Researcher: The target is a transcriptional regulatory protein of a two-component system from Bacteroidota.

Target sequence: MQRKATDTVADSKQFEFKIGRFDLNSKLRFLKLDGGEPSKLSPKENELLRLLALHENDLMPRELALTKIWRDDNYFTSRSMDVYIAKLRKYLKPDPNVEILNIHGEGFRLVINNK

Starting antibody Fv: VH: QVQLVQSGAEVKKPGASVKVSCKASGYTFSYYNYSWVRQAPGQGLEWMGVITQNGETVYAQKLQGRVTMTTDTSTSTAYMELRSLRSDDTAVYYCARLDESWMDVWGQGTTVTVSS VL: DIQMTQSPSSLSASVGDRVTITCRASEDVSIMVSWYQQKPGKAPKLLIYAADILQTGVPSRFSGSGSGTDFTLTISSLQPEDFATYYCQQDRSYPTFGQGTKLEIK

This is the structural model for those sequences.
Amino acid sequence: MQRKATDTVADSKQFEFKIGRFDLNSKLRFLKLDGGEPSKLSPKENELLRLLALHENDLMPRELALTKIWRDDNYFTSRSMDVYIAKLRKYLKPDPNVEILNIHGEGFRLVINNK
Amino acid sequence: QVQLVQSGAEVKKPGASVKVSCKASGYTFSYYNYSWVRQAPGQGLEWMGVITQNGETVYAQKLQGRVTMTTDTSTSTAYMELRSLRSDDTAVYYCARLDESWMDVWGQGTTVTVSS
Amino acid sequence: DIQMTQSPSSLSASVGDRVTITCRASEDVSIMVSWYQQKPGKAPKLLIYAADILQTGVPSRFSGSGSGTDFTLTISSLQPEDFATYYCQQDRSYPTFGQGTKLEIK
Repeated sequence: MQRKATDTVADSKQFEFKIGRFDLNSKLRFLKLDGGEPSKLSPKENELLRLLALHENDLMPRELALTKIWRDDNYFTSRSMDVYIAKLRKYLKPDPNVEILNIHGEGFRLVINNK
Repeated sequence: QVQLVQSGAEVKKPGASVKVSCKASGYTFSYYNYSWVRQAPGQGLEWMGVITQNGETVYAQKLQGRVTMTTDTSTSTAYMELRSLRSDDTAVYYCARLDESWMDVWGQGTTVTVSS
Repeated sequence: DIQMTQSPSSLSASVGDRVTITCRASEDVSIMVSWYQQKPGKAPKLLIYAADILQTGVPSRFSGSGSGTDFTLTISSLQPEDFATYYCQQDRSYPTFGQGTKLEIK
């Protein structure tokens, strides 16, 4: 069944997220760990993490992210997204309950295992 | 087990073409991109290009116009064809699977010798 | 194209030594650097990606560091099976490899 919720999710007005031990303020591009000093995310890091968080525990389609954030879906923009995914994984590493999973052929899933 | 098995060694004359195959096993072929990398004798690694799961190709600029990369999902095989061969095309040719953007699984290599 | 310059081109070391290989990019490549090990007659093997993440199955004596233009591969205690040629690679744009560093037994 083809899901259309990604268009609705992408149009969300939610800008603040709890991601395990992290707090994301995506209007200010701040990522905090354990209430500490914020780190400032680049614009694409911020938009990508926000989109992952909006799809928490569900598929964020690669095509959606590329079209929404990169405004183009091709090999180079796909490689660029992989760079930002790698950077986000590095930033989130301090909380082992937070993972960005590659759903091969489809996209990524932000998983929060806070149990 | 995840693996890539390439076709056997080739000896070609200048001006000919060569087509190397790269057969995948142990995973879902169509979920990945495939890159080709070559290594001339005693030299380092040179990226040749990529074919994506959607069939899009991007080639190294120096090879544009001489290389064609294809896949056949029904046989789980990637192909690289290099035309108008020259002696400096003598190399070992590797295929590699890309997990996201990193070449995590490599074929054993195919030696192509171009000599007059 | 982004050029990757490795240093040194070759080195000799003994089992147990700490070995450091560096790689410099001609422009900012963020953390998009991988390290490969290649033994004679074999395909390259991915060791490290995204500058400092060990590939599955790679011994913990291998580590990577760096961002931007300067990157380092370190082997903390050299083992006999580590004698090989090592390559860095950037994948921020069209992939390019360093020229290689041949690590030989002393």

Modeller: Every structure and binding outcome here comes from prediction, and none is measured.

Researcher: Numbering each chain sequentially, the first trial combines VH S101D and VL P95Q. VH S101 in CDR-H3 lies against target R79 and D82 and hydrogen-bonds to D82, while VL P95 in CDR-L3 only grazes R79. Does the variant hold the target more tightly?

Modeller: Seemingly not; its predicted grip loosens greatly, and no reliable pose emerges. An aspartate facing target D82 could be repelled, but the two changes cannot be judged separately. The starting design remains the parent.

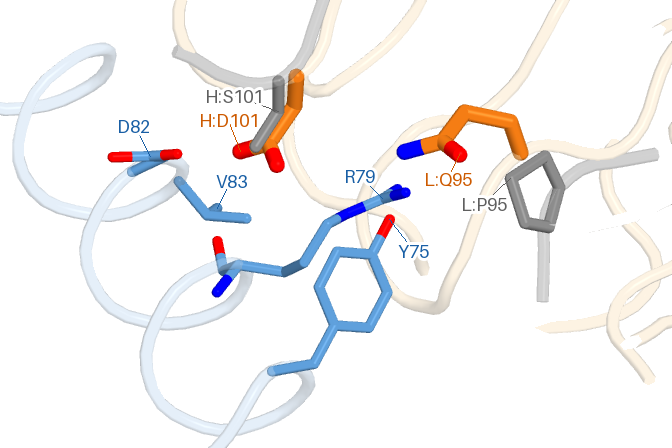
Close-up of VH S101D and VL P95Q laid onto the parent's pose, with old side chains gray, new ones orange, and target Y75, R79, D82 and V83 blue. These views use one predicted model apiece and draw its polar contacts as dashes; the text goes by what most predictions agree on, which may be fewer bonds.

Researcher: Imagine the parent with VH V58I and VH S101R. The valine, in CDR-H2, rests on target Y75 and F76, and the serine on R79 and D82. How would affinity compare?

Modeller: Predicted affinity is far lower, again with an uncertain pose, so both are dropped. Arginine might pair with target D82, but it could also crowd the site and repel R79. The isoleucine may contribute too.

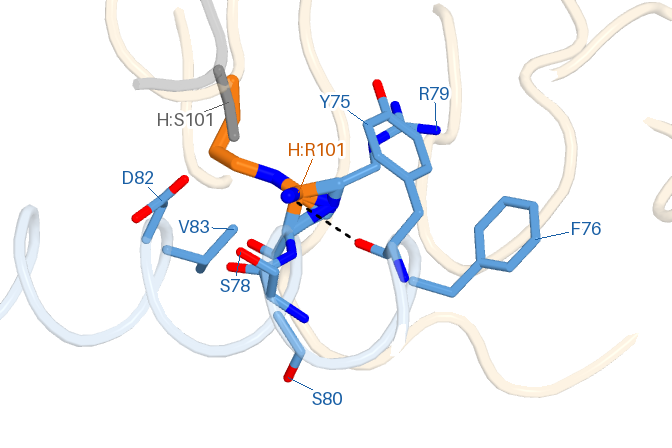
Close-up of VH S101R with target residues including R79, S80 and D82.

Researcher: Is binding lost with VH Y32L and VL P95R? The CDR-H1 tyrosine leans on target H104, and the proline skims R79.

Modeller: No, predicted binding is preserved, and the parent stays. The leucine hardly reaches H104, and the arginine brings a like charge near R79. Perhaps the tyrosine contact matters little and the flexible arginine can accommodate the repulsion.

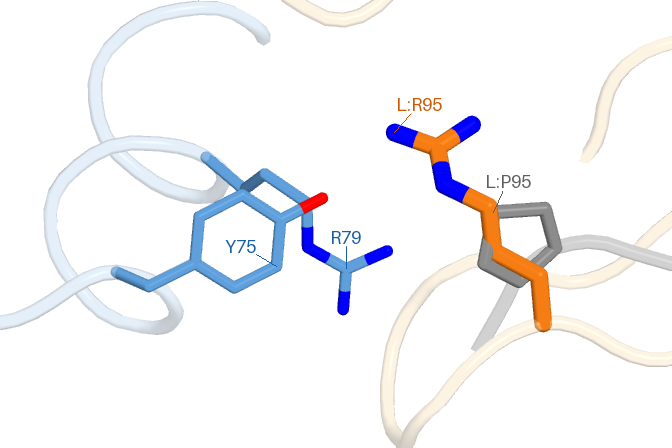
Close-up of VL P95R with target Y75 and R79.

Researcher: Next are VL S30D in CDR-L1 and VL A50I in CDR-L2. The serine brushes target V83 and K87, and the alanine brushes A86. Does this variant grip more tightly?

Modeller: Seemingly not; its modelled grip is much looser, and neither change is kept. Without a dependable pose the cause is open, though a branched isoleucine may not fit against the target helix where alanine does.

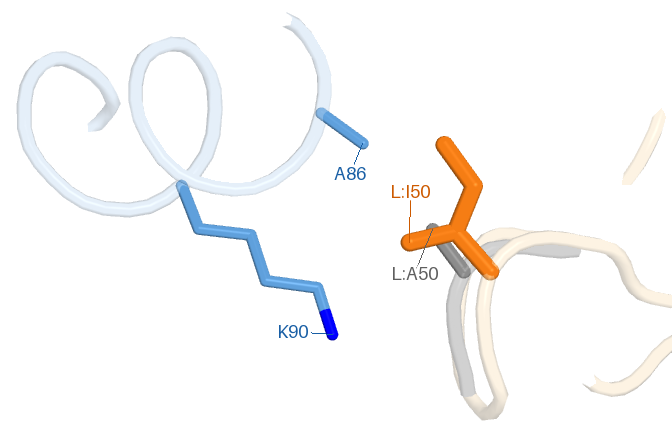
Close-up of VL A50I with target A86 and K90.

Researcher: Suppose the only change is VH S101T, replacing the serine that touches target R79 and hydrogen-bonds to D82. How would affinity compare?

Modeller: Predicted affinity is roughly unchanged, so serine stays. Threonine makes no consistent target contact, which suggests the serine's hydrogen bond is dispensable. The earlier losses may reflect added charge or bulk here, or the accompanying changes.

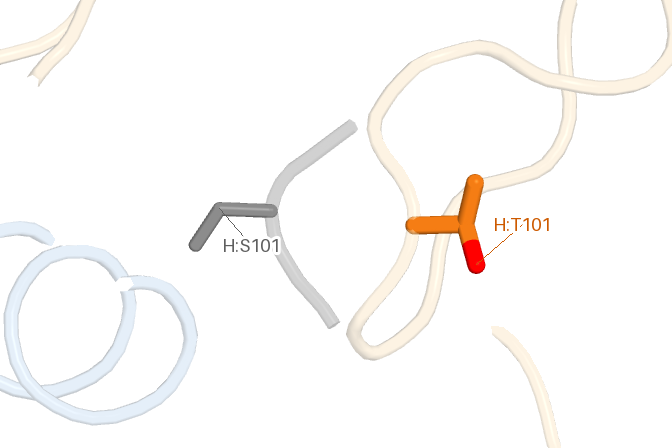
Close-up of VH S101T with the parent laid onto the new pose, where no target residue is near enough to draw.

Researcher: Is binding lost with VL P95D, at the proline that just reaches target R79?

Modeller: No, predicted binding is gained, and this becomes the parent. The aspartate forms a salt bridge with R79, while VL D91 gives up its own bridge and packing there. VL I31 gains contact with target K90, and VH S101 loses its hydrogen bond to D82. Position 95 seems a better place from which to pair with R79.

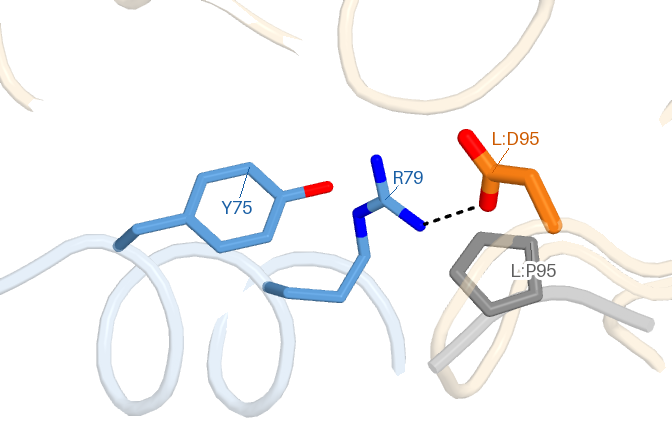
Close-up of VL P95D with target Y75 and R79.

Researcher: Now take VH T52I and VH E100D. The CDR-H2 threonine sits on target Y75. The CDR-H3 glutamate lies near D82, forms a salt bridge with R89, hydrogen-bonds to N102, and packs against N102 and F108. Is the hold tighter?

Modeller: Seemingly not; the predicted hold weakens sharply, with no trustworthy pose, and the parent stands. Aspartate keeps the charge but is one carbon shorter, so it may fall short of R89 and N102. The isoleucine could also be responsible.

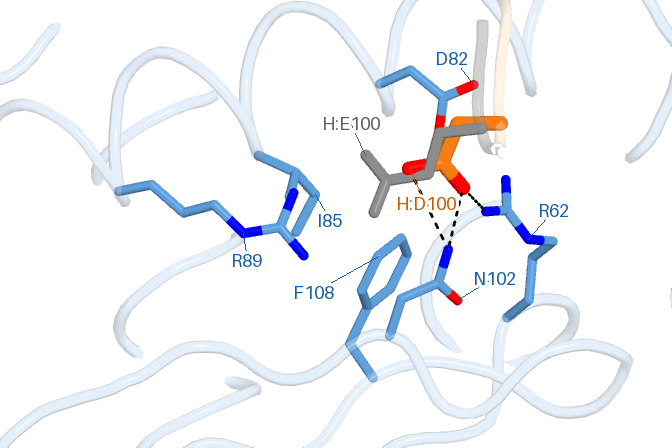
Close-up of VH E100D with target residues including D82, R89, N102 and F108.

Researcher: Imagine VL D91F with VL R92K, both in CDR-L3. The aspartate retains a backbone hydrogen bond with target R79, and the arginine lightly touches R79 and V83. How would affinity compare?

Modeller: Predicted affinity is higher, and both are carried forward. The pose shifts, with the phenylalanine against R79 and V83 and the lysine grazing F76. VH S101 hydrogen-bonds to target R79 and D82, and VH E100 packs on D82. VH E56 loses target N74 and Y75, and VH Y31 loses G105. The ring plausibly covers a nonpolar patch, though this trial cannot divide the credit.

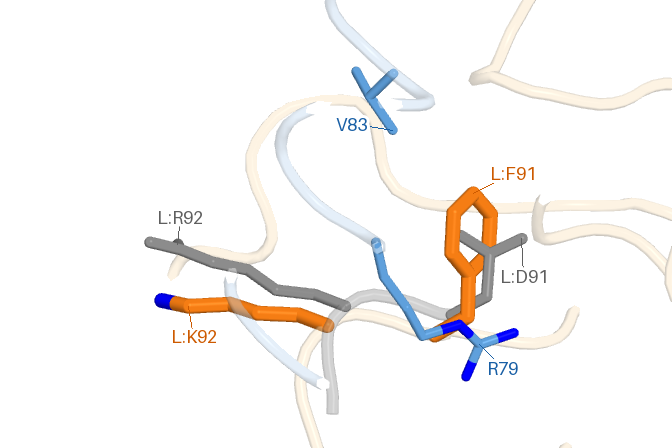
Close-up of VL D91F and VL R92K, the earlier binder laid onto the new pose, with target R79 and V83.

Researcher: Is binding lost with VH Y31F and VL I31V? The CDR-H1 tyrosine rests on target H104, and the CDR-L1 isoleucine on V83 and K87.

Modeller: No, modelled binding is preserved, and the parent is unchanged. Phenylalanine still rests on H104 and adds a backbone hydrogen bond there. Valine keeps K87 but loses V83, while VL A50 gains a backbone hydrogen bond with K87. The tyrosine hydroxyl and the isoleucine's extra carbon seem unnecessary, unless their effects cancel.

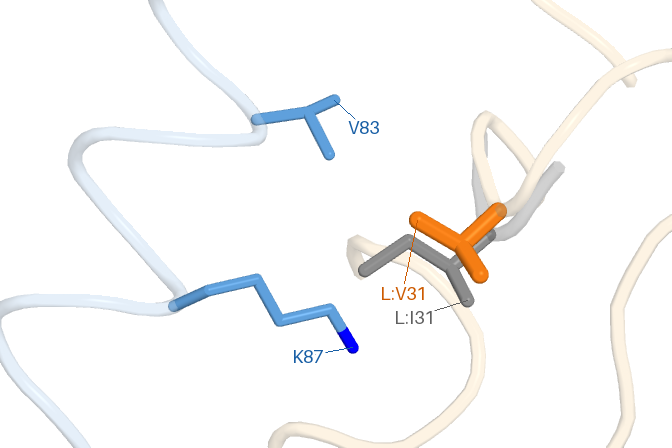
Close-up of VL I31V with target V83 and K87.

Researcher: What about VH V58I alone? In this parent the valine contacts target Y75. Does the variant hold on more tightly?

Modeller: Seemingly not; its predicted grip stays similar, so valine remains. Isoleucine reaches F76 as well as Y75, to no clear benefit. That tolerance points to VH S101R as the likelier cause of the second trial's loss, although the parent differs.

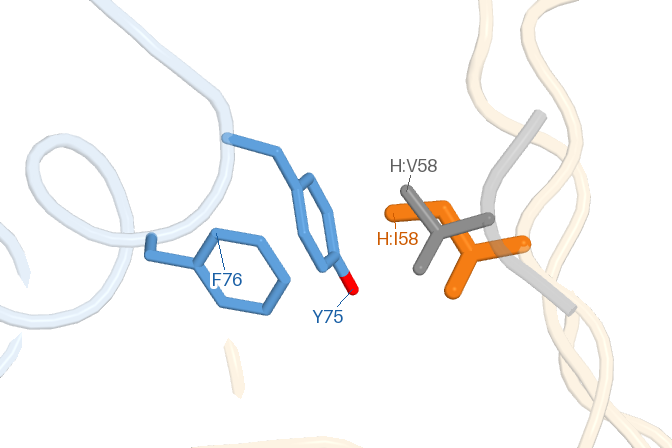
Close-up of VH V58I with target Y75 and F76.

Researcher: Picture the parent with only VL D95Q, replacing the aspartate that bridges to target R79. How would affinity compare?

Modeller: Predicted affinity is far lower, so aspartate stays. Glutamine hydrogen-bonds to target Y75 instead, and R79 also loses VL F91's packing and its backbone hydrogen bond with VH S101. New contacts from VH Y31 to target H104 and VL A50 to V83 do not compensate. With VL 91 no longer acidic, the charge at 95 probably organizes the contacts around R79.

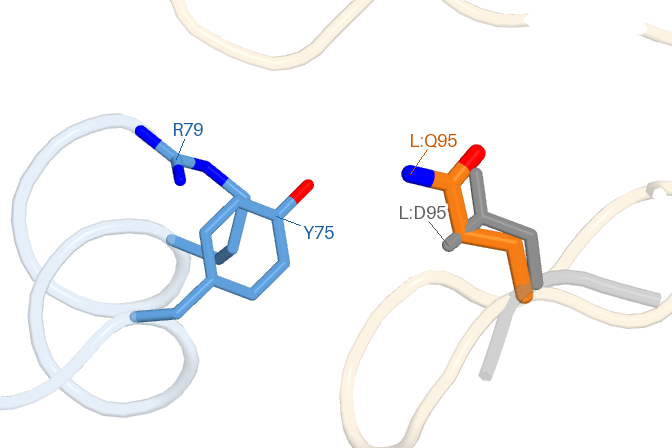
Close-up of VL D95Q with target Y75 and R79.

Researcher: Is binding lost with VL D52E? This CDR-L2 aspartate forms a salt bridge with target K90.

Modeller: Yes, predicted binding declines, and the change is dropped. Glutamate keeps the bridge and adds packing on K90, while VH Q53 and VH D99 gain hydrogen bonds to target G105 and H104. However, VH W102 loses contact with A86. The longer side chain may nudge the binder off the helix, but the contacts give no clear explanation.

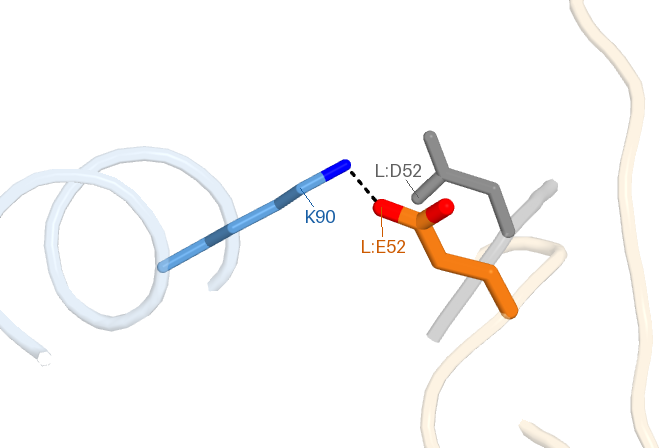
Close-up of VL D52E with target K90.

Researcher: Consider VH E56K and VL I31Q. The CDR-H2 glutamate now has no stable target contact, and the isoleucine lies against target V83 and K87. Does this variant grip more tightly?

Modeller: Seemingly yes; the prediction improves, and this is the new parent. The lysine has no stable contact either, and the glutamine packs on K87. VL A50 gains packing on V83 and a backbone hydrogen bond with K87, and VH Y31 gains one with target H104. Similar bonds brought no gain in the ninth trial, so the contacts leave much unexplained, and neither change can claim the credit.

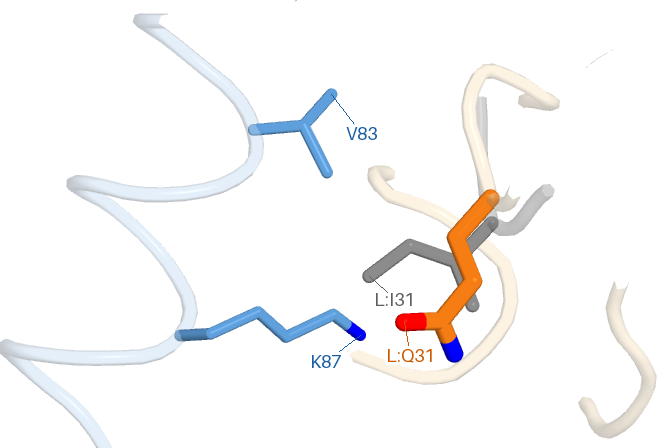
Close-up of VL I31Q with target V83 and K87.

Researcher: Imagine only VL F91D, restoring aspartate where the ring covers target R79 and V83. How would affinity compare?

Modeller: Predicted affinity is lower, so phenylalanine stays. The aspartate packs on R79 and forms a salt bridge with it, but leaves V83. VL A50 also loses V83, while VL M32 picks it up. With VL D95 available to pair with R79, nonpolar cover seems worth more here than another acid.

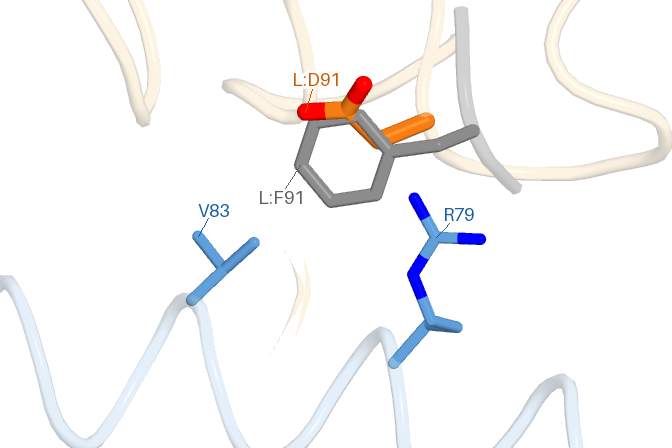
Close-up of VL F91D with target R79 and V83.

Researcher: Is binding lost with VL S30V? The serine now makes only glancing contact with target Y84.

Modeller: No, predicted binding is preserved, and the parent stays. Valine also just skims Y84, while VL Q31 gains a hydrogen bond to target K87 and VL M32 packs on V83. The position is probably too peripheral for a small nonpolar group to help.

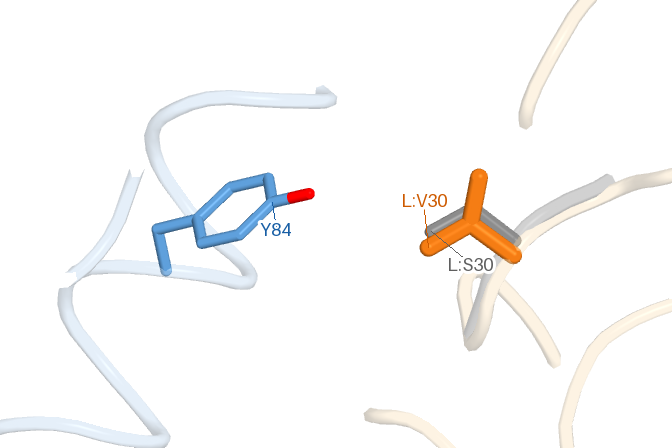
Close-up of VL S30V with target Y84.

Researcher: Which design is best overall?

Modeller: The one from the thirteenth trial, carrying VH E56K and VL I31Q, D91F, R92K and P95D. It is predicted to bind far better than the start, and its modelled interface is confident.

Final design: VH: QVQLVQSGAEVKKPGASVKVSCKASGYTFSYYNYSWVRQAPGQGLEWMGVITQNGKTVYAQKLQGRVTMTTDTSTSTAYMELRSLRSDDTAVYYCARLDESWMDVWGQGTTVTVSS VL: DIQMTQSPSSLSASVGDRVTITCRASEDVSQMVSWYQQKPGKAPKLLIYAADILQTGVPSRFSGSGSGTDFTLTISSLQPEDFATYYCQQFKSYDTFGQGTKLEIK

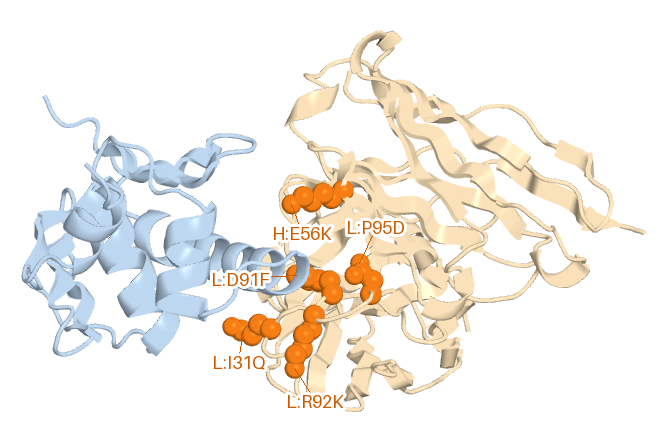
The whole final complex, with the target pale blue, the binder pale orange, and side chains that differ from the start as orange spheres.

Researcher: What does this target want from a binder?

Modeller: The predictions favor pairing the charges on its helical face while covering the nonpolar surface between them. The clearest preferences center on target R79: an aspartate at VL 95 for the salt bridge, and a phenylalanine at VL 91 spanning R79 and V83. Target K87 and K90 pair with VL D52, where aspartate does better than glutamate.

Less directly tested, the models favor a glutamate at VH 100 reaching target R89, N102 and F108, a small neutral residue at VH 101 near D82, and VH W102 against V83 and A86. Target Y75 and F76 take packing from VH V50, T52 and V58 and VL Y94, and H104 accepts either tyrosine or phenylalanine at VH 31.

The predictions argue against neutralizing VL 95, returning an acid to VL 91, or lengthening VL 52. Charge at VH 101, a shorter VH 100 and bulk at VL 50 also look risky, though each appears only alongside another change.